Reading the interface between an antibody Fv and a Nocardia molybdopterin converting factor subunit

The starting design was an antibody Fv that sat against the molybdopterin converting factor small subunit from Nocardia, mostly through light-chain CDR-L2. All structures and binding outcomes here are computed predictions, and none were measured.

Target sequence: MTVRFVLPPSWPTLVGADLSELSTQATTIGQALTWLVDQHPIFGERIFDGERLAPWTIVCLNNTHILDLDTPIPAGDHELQIIPALVGG

Starting design: VH: EVQLVQSGAEVKKPGESLRISCKGSGYTFTNLIIEWVRQMPGKGLEWMGDIDLDDSDTTYSPSFQGHVTISADKSISTAYLQWSSLKASDTAMYYCARGIGGIHPAFAYWGQGTLVTVSS VL: DIVMTQTPLSLPVTPGEPASISCKSSQSLYDSDLEMNLVTWYLQKPGQSPQLLIYWSYIRFSGVPDRFSGSGSGTDFTLKISRVEAEDVGVYYCQNGLEYPLTFGQGTKLEIK

Predicted structure:
């Protein structure tokens, strides 16, 4: 289960790095997101609220909005998109 | 889990007042805007207006401005829809709804509906 | 006010076949801050409250089967069902999410023929 991340455009600036090629092996959404936060801890509070997905962040697996960290990732290659739910204004 | 529970069905006469309620639960960090939607018998959905439970900021559809009052009691996570003088044309199903965080205004959660019947 | 116009208003389908519903808005629904088209699709099954299917033109809400998909941009939007099932019967609504008032389309009644 290969998961490629599509991150908000502002996040590379936060860490001063190119994040366009991030991928990992994961069996659940929570596992994939935990891996991402382990790579870049500054994203932790944007993605998680305690042990739950943060309400200010939208997580999509292949265009499906995911609400549950225990959601299994099926076999094959997948895209995990993170969309900030808050915009300026 | 997010839930919206509405008050029970009402049978009223023209000229009577009415307030119906929508109580939310299961959310702590999502948007606090409650939407009201009318569905007249056999008809489609009509957006009536919304209210932010945090500050009572209220927006009405022009079609409903001055005809209903939307209010809230944030201490019990409840929004209200009320009429000072019901008309037979107010006979409809009334839904409350809310979104998730920044995806307002996509109404992800809906109450069960309140049927209001106004007849002489 | 943004007017949302659905076609067709009635859609008889054979189970297992595709279905397509059009929604046209009187002005663009594109939000430049989100870089998304703010159109939402709902299904109201008989005797039930509406349920969210798709928001921002193409994002399926949690629990919605992947046979439902949305597309379009600007003023022209489409909801597709790749293979209709009996449980898909009901009335489909699109909704403007860009500007108040948050107007709905008139609905498309999908039924098995």
């Amino acid at each position: 289960m290969t998961v490629r991340f599509v991150l908000p455009p502002s996040w590379p600036t936060l860490v001063g790095a190119d994040l366009s090629e991030l991928s990992t092996q994961a069996t659940t959404i929570g596992q994939a997101l935990t891996w991402l936060v382990d790579q870049h801890p500054i994203f932790g509070e944007r993605i998680f609220d305690g042990e739950r997905l943060a309400p200010w962040t939208i997580v999509c697996l292949n265009n499906t909005h995911i609400l549950d960290l225990d959601t299994p990732i099926p076999a094959g290659d997948h895209e995990l998109q993170i969309i900030p739910a808050l915009v300026g204004g | 889990e997010v839930q919206l529970v509405q008050s029970g069905a009402e049978v009223k006469k023209p000229g009577e007042s009415l307030r119906i309620s929508c109580k939310g639960s299961g959310y702590t960090f999502t948007n606090l805007i409650i939407e009201w939607v009318r569905q007249m018998p056999g008809k489609g959905l009509e957006w009536m207006g919304d209210i932010d439970l945090d500050d009572s900021d209220t927006t009405y559809s022009p079609s409903f401005q001055g005809h209903v009052t939307i209010s809230a009691d944030k201490s019990i996570s409840t929004a209200y829809l009320q009429w000072s003088s019901l008309k037979a044309s107010d006979t409809a199903m009334y839904y409350c709804a809310r979104g998730i965080g920044g995806i307002h205004p996509a109404f992800a959660y809906w109450g069960q509906g309140t049927l209001v019947t106004v007849s002489s | 006010d943004i007017v949302m116009t659905q076609t067709p208003l009635s859609l008889p389908v054979t189970p297992g076949e595709p279905a397509s519903i059009s929604c046209k808005s009187s002005q663009s629904l594109y939000d430049s801050d989100l870089e998304m088209n703010l159109v939402t699709w709902y299904l109201q099954k008989p005797g039930q409250s509406p349920q969210l299917l798709i928001y921002w033109s193409y994002i399926r809400f949690s629990g919605v089967p992947d046979r439902f998909s949305g597309s379009g941009s600007g003023t022209d939007f489409t909801l597709k069902i790749s293979r209709v099932e009996a449980e898909d019967v009901g009335v489909y609504y699109c909704q403007n999410g860009l500007e108040y008032p948050l107007t709905f389309g008139q609905g498309t009644k999908l039924e098995i023929k």

Numbering runs sequentially along each chain. Light-chain R60 hydrogen-bonded to target T64 and the N62 backbone, while its own backbone paired with target N63 and H65. Light-chain Y55 hydrogen-bonded to target H65. Around them, light-chain W56 rested on target I58 and I83, Y58 on N63, I59 on C60, F61 on H65 and L67, and S62 on L67. Heavy-chain F29 touched target P55, and heavy-chain I103 touched target I58. This served as the initial working design.

The variant with heavy-chain F29L and light-chain R60V and F61L showed greatly reduced predicted binding. It could not be placed reliably on the target. Valine cannot make arginine's side-chain hydrogen bonds, a plausible cause, though the aromatic rings against target P55, H65 and L67 disappeared too.

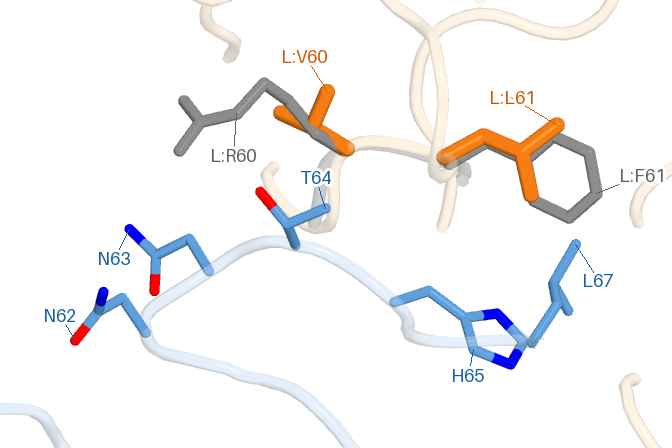
Light-chain R60V and F61L near target N62 to H65 and L67, with old side chains gray, new ones orange and target residues blue. These views use one predicted model apiece and draw its polar contacts as dashes; the text counts only contacts that most of the models share.

Model output for heavy-chain F29D with light-chain L34E indicated essentially unaltered binding. Heavy-chain position 29 let go of target P55, while light-chain E34, in a previously idle CDR-L1 position, hydrogen-bonded to the target L86 backbone. Light-chain M36 and I59 gained packing as W56 and F61 lost some, so the changes may have cancelled.

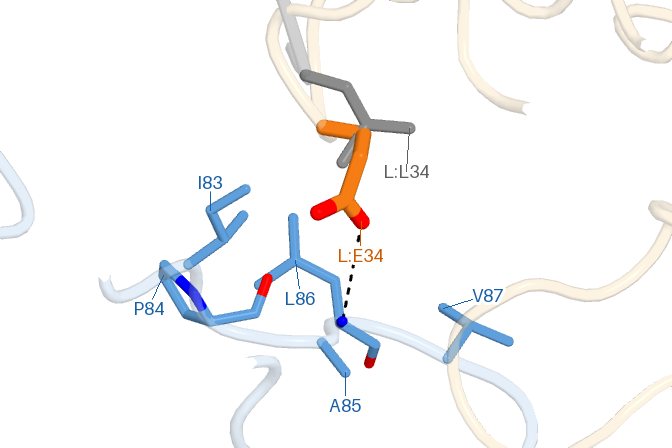
Light-chain L34E beside target I83 to V87.

Introducing light-chain W56L, I59G and R60T gave much looser predicted binding. No dependable pose emerged. All of these substitutions shortened side chains, probably stripping cover from target I58, I83 and C60 and withdrawing the reach to N62 and T64.

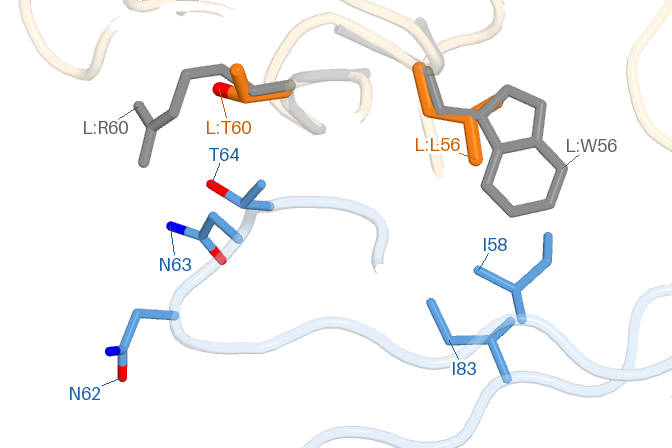
Light-chain R60T and W56L, laid onto the earlier pose, near target I58, N62 to T64 and I83.

With light-chain Y55Q, I59Y and F61I in place, the binder was expected to bind far worse. Its position was uncertain even with light-chain R60 intact. Losing both rings on target H65 might explain that, as might crowding a tyrosine against target C60.

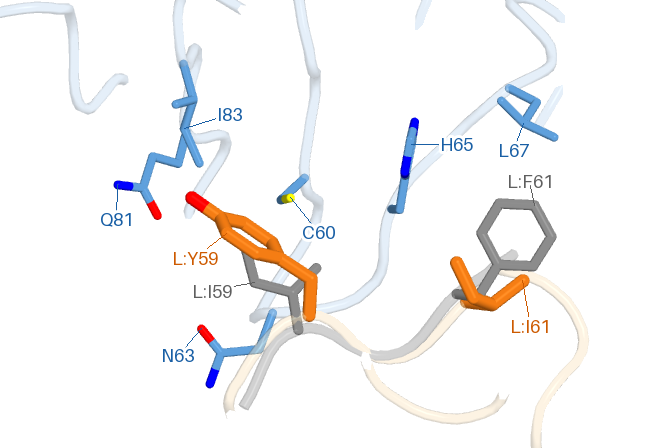
Light-chain I59Y and F61I, laid onto the earlier pose, near target C60, H65, L67 and I83.

The variant with heavy-chain F29D and D57E and light-chain S57N showed roughly unchanged predicted binding. Neither position 57 engaged the target before or after. Heavy-chain D29 only grazed target P55, and light-chain W56 slipped off target I83. The phenylalanine at heavy-chain 29 again looked dispensable.

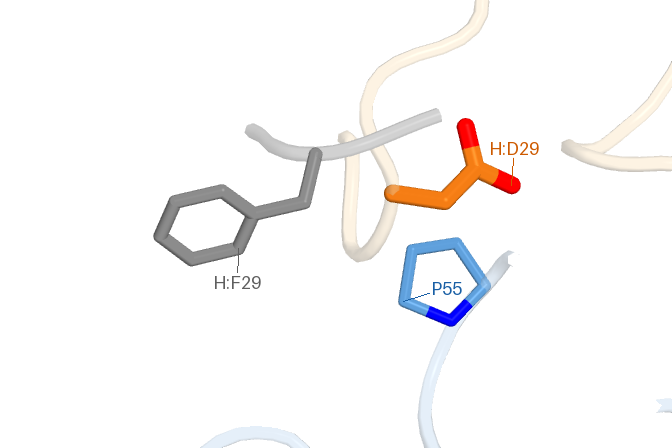
Heavy-chain F29D near target P55, with the old binder laid onto the new pose.

For heavy-chain F29E with light-chain R60Q and S62H, the model gave severely impaired binding. It settled on no convincing arrangement. Since an acid at heavy-chain 29 had been tolerated, suspicion fell on the shorter, uncharged glutamine near target T64 or the bulkier histidine near target L67. The working design remained the starting one.

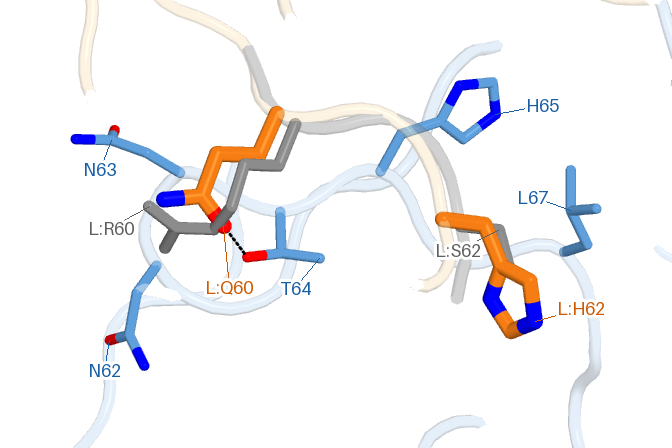
Light-chain R60Q and S62H near target N62 to H65 and L67.

Introducing heavy-chain I103V and light-chain Y58W gave tighter predicted binding. The valine stayed on target I58. Where the tyrosine had touched only target N63, tryptophan also covered Q81 and I83, suggesting that its broader ring suited this strand surface, though it was not tested alone. Light-chain M36 gained target I83 and Y55 gained target I58, while F61 left target H65. This became the working design.

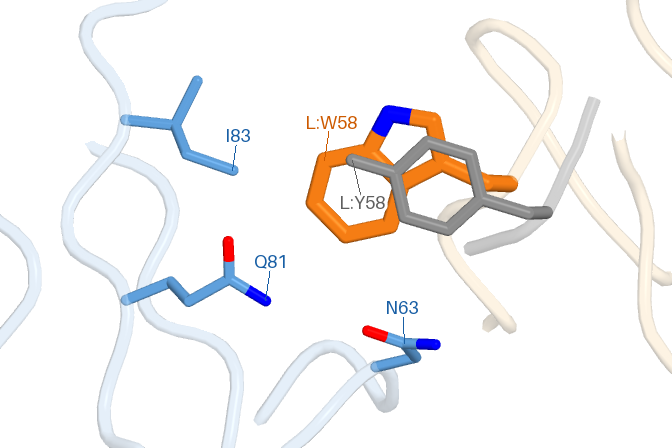
Light-chain Y58W against target N63, Q81 and I83.

With heavy-chain V103I and H104L and light-chain M36Q in place, expected binding stayed about the same. Heavy-chain 103 lost its steady hold on target I58, and 104 still had none. The more polar light-chain Q36 only brushed target I83, so the methionine's packing there seemed expendable.

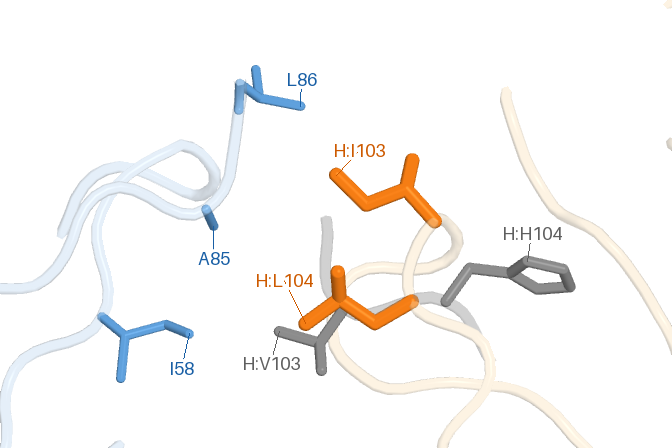
Heavy-chain V103I and H104L near target I58, A85 and L86, with the old binder laid onto the new pose.

The heavy-chain G102Y and V103I variant showed little change in predicted binding. In CDR-H3, tyrosine turned glycine's glancing approach into packing on target P55, W56, A85 and L86. Heavy-chain I103 lay on target I58, and heavy-chain I100 reached target L67. The extra contacts did not explain the flat result.

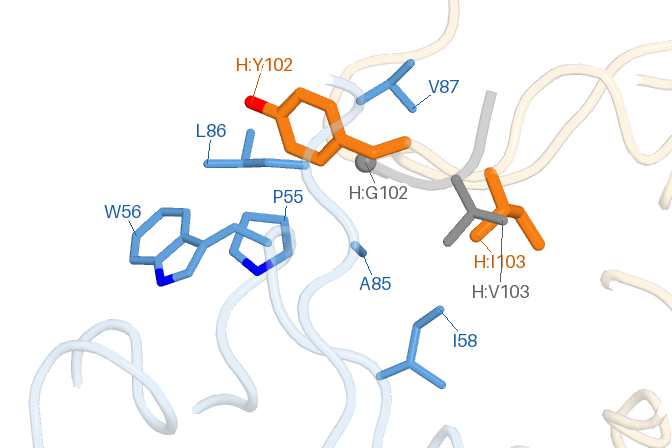
Heavy-chain G102Y and V103I near target P55, W56, I58, A85 and L86.

Model output for heavy-chain G101E, V103I and H104L pointed to similar binding. Glutamate lay against target P55, which glycine had scarcely reached, presumably using its carbon stem. Heavy-chain 103 kept target I58, 104 remained out of contact, and light-chain I59 picked up target I83, all without a clear benefit.

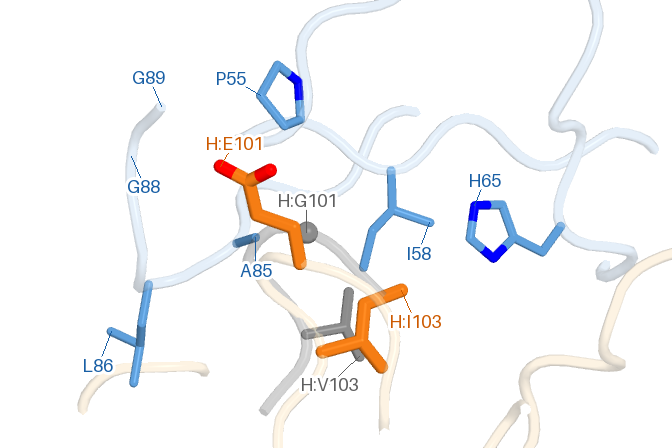
Heavy-chain V103I and G101E near target P55, I58 and H65.

Introducing heavy-chain F29S, G101E and G102Y tightened predicted binding. Heavy-chain 29 was off the target before and after. Replacing the glycines put E101 on target P55 and Y102 on target P55 and W56, a natural setting for an aromatic ring, while light-chain I59 gained target I83. Neither glycine substitution had helped in its earlier combination, so they may have cooperated, or the serine may have contributed indirectly. All were carried into the working design.

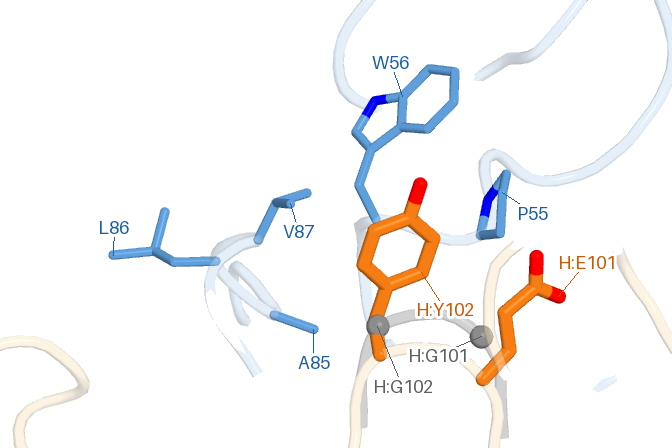
Heavy-chain G102Y and G101E near target P55, W56 and A85 to V87.

With heavy-chain V103I and H104L in place, the binder was predicted to bind much as before. Isoleucine met target I58 as valine had, position 104 stayed unengaged, and light-chain I59 left target C60 at no apparent cost.

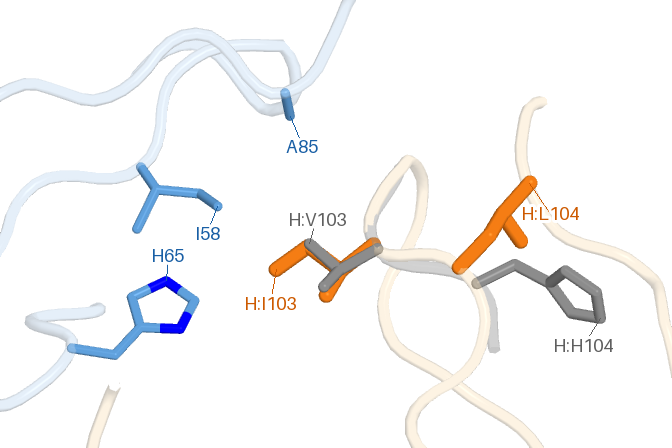
Heavy-chain V103I and H104L near target I58, H65 and A85.

The variant with heavy-chain I34V and V103I and light-chain L98Y showed essentially unchanged computed binding. Heavy-chain 34 and light-chain 98 made no lasting target contact in either form, and target I58 again seemed to accept either branched side chain.

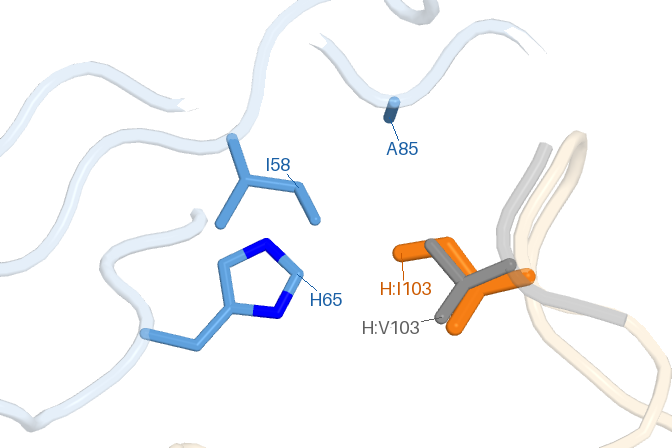
Heavy-chain V103I near target I58, H65 and A85.

For light-chain L34V and I59L, the model indicated sharply impaired binding. Light-chain 34 merely traded a faint touch on target P84 for one on V87. Leucine at 59 kept target C60 but exchanged I83 for H65, while light-chain Y55 lost target I58 and W58 lost target Q81. Moving the side chain's branch point may have unsettled CDR-L2, although L34V could share the blame. The working design was kept.

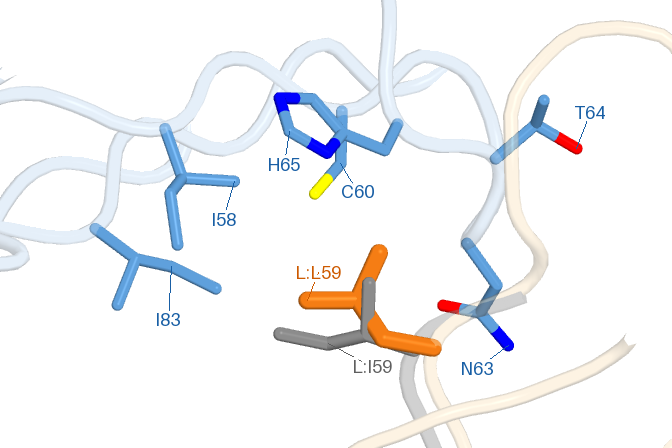
Light-chain I59L near target I58, C60, H65 and I83.

Introducing heavy-chain V103I, P105G and F107L gave tighter predicted binding. Position 103 stayed on target I58, and neither 105 nor 107 engaged the target before or after, so their contacts offered no explanation. Because V103I had repeatedly appeared in neutral variants, a reasonable inference was that the other substitutions let CDR-H3 settle differently, with glycine freeing a backbone that proline had constrained. This became the working design.

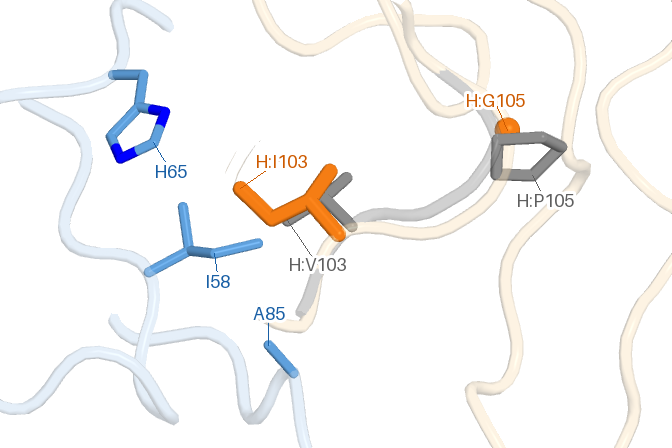
Heavy-chain V103I and P105G near target I58, H65 and A85.

With heavy-chain Y102S and light-chain R60K in place, the binder was expected to bind worse. Serine hydrogen-bonded to the target P55 backbone but gave up tyrosine's packing on P55, W56 and L86. Lysine preserved the backbone pairing with target N63 and H65 but lost T64, suggesting that positive charge alone could not replace arginine's guanidinium group. Heavy-chain T30 gained target P55, and light-chain I59 lost target I83. Either substitution could have caused the drop.

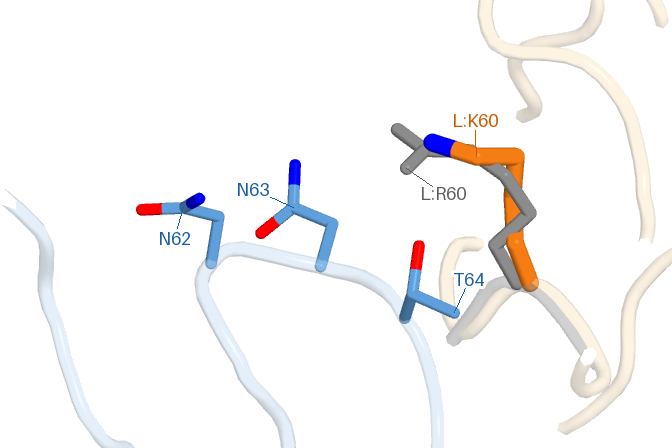
Light-chain R60K beside target N62, N63 and T64.

The variant with heavy-chain I103K and light-chain D33N and L34F showed reduced predicted binding. Light-chain 33 still touched target V87, and 34 still touched A85 and V87. Lysine kept target I58 and added A85, which light-chain W56 lost, while light-chain I59 gained target I58. A charge on this greasy patch may have been costly, but the light-chain substitutions were not ruled out.

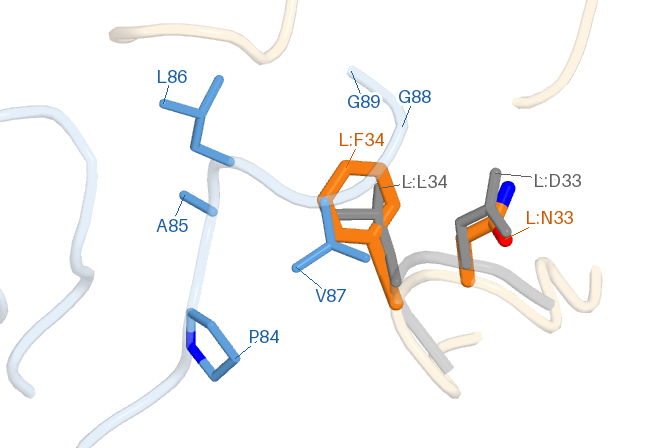
Light-chain L34F and D33N beside target P84 to G89.

The best design overall therefore carried heavy-chain F29S, G101E, G102Y, P105G and F107L plus light-chain Y58W, with heavy-chain 103 back at isoleucine. It had a confidently modelled interface and was predicted to bind far better than the start.

Final design: VH: EVQLVQSGAEVKKPGESLRISCKGSGYTSTNLIIEWVRQMPGKGLEWMGDIDLDDSDTTYSPSFQGHVTISADKSISTAYLQWSSLKASDTAMYYCARGIEYIHGALAYWGQGTLVTVSS VL: DIVMTQTPLSLPVTPGEPASISCKSSQSLYDSDLEMNLVTWYLQKPGQSPQLLIYWSWIRFSGVPDRFSGSGSGTDFTLKISRVEAEDVGVYYCQNGLEYPLTFGQGTKLEIK

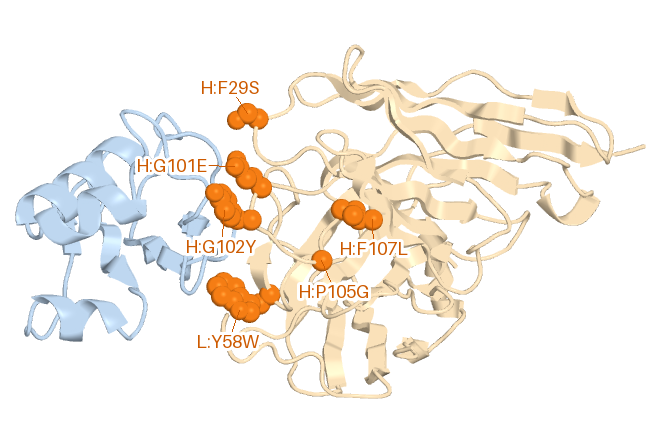
The whole final complex, with the target pale blue, the binder pale orange and side chains that differ from the start as orange spheres.

On this target, the predictions favored an intact CDR-L2 along the N62 to H65 loop, with arginine at light-chain 60 reaching target T64 and tyrosine at light-chain 55 bonding to target H65. The hydrophobic surface around target I58 and I83 suited tryptophans at light-chain 56 and 58, isoleucine at light-chain 59, and isoleucine or valine at heavy-chain 103. Target P55 and W56 suited heavy-chain E101 and Y102 together, with G105 and L107 further along that loop, while light-chain D33 and L34 covered target V87.

Every variant that replaced light-chain R60 or I59 was predicted to bind worse, although each carried other substitutions too. The predictions favored leaving those positions alone, keeping the light-chain aromatics and, more tentatively, avoiding lysine against target I58. Heavy-chain 29 and 104 looked forgiving, and added contacts alone were no guarantee of better predicted binding.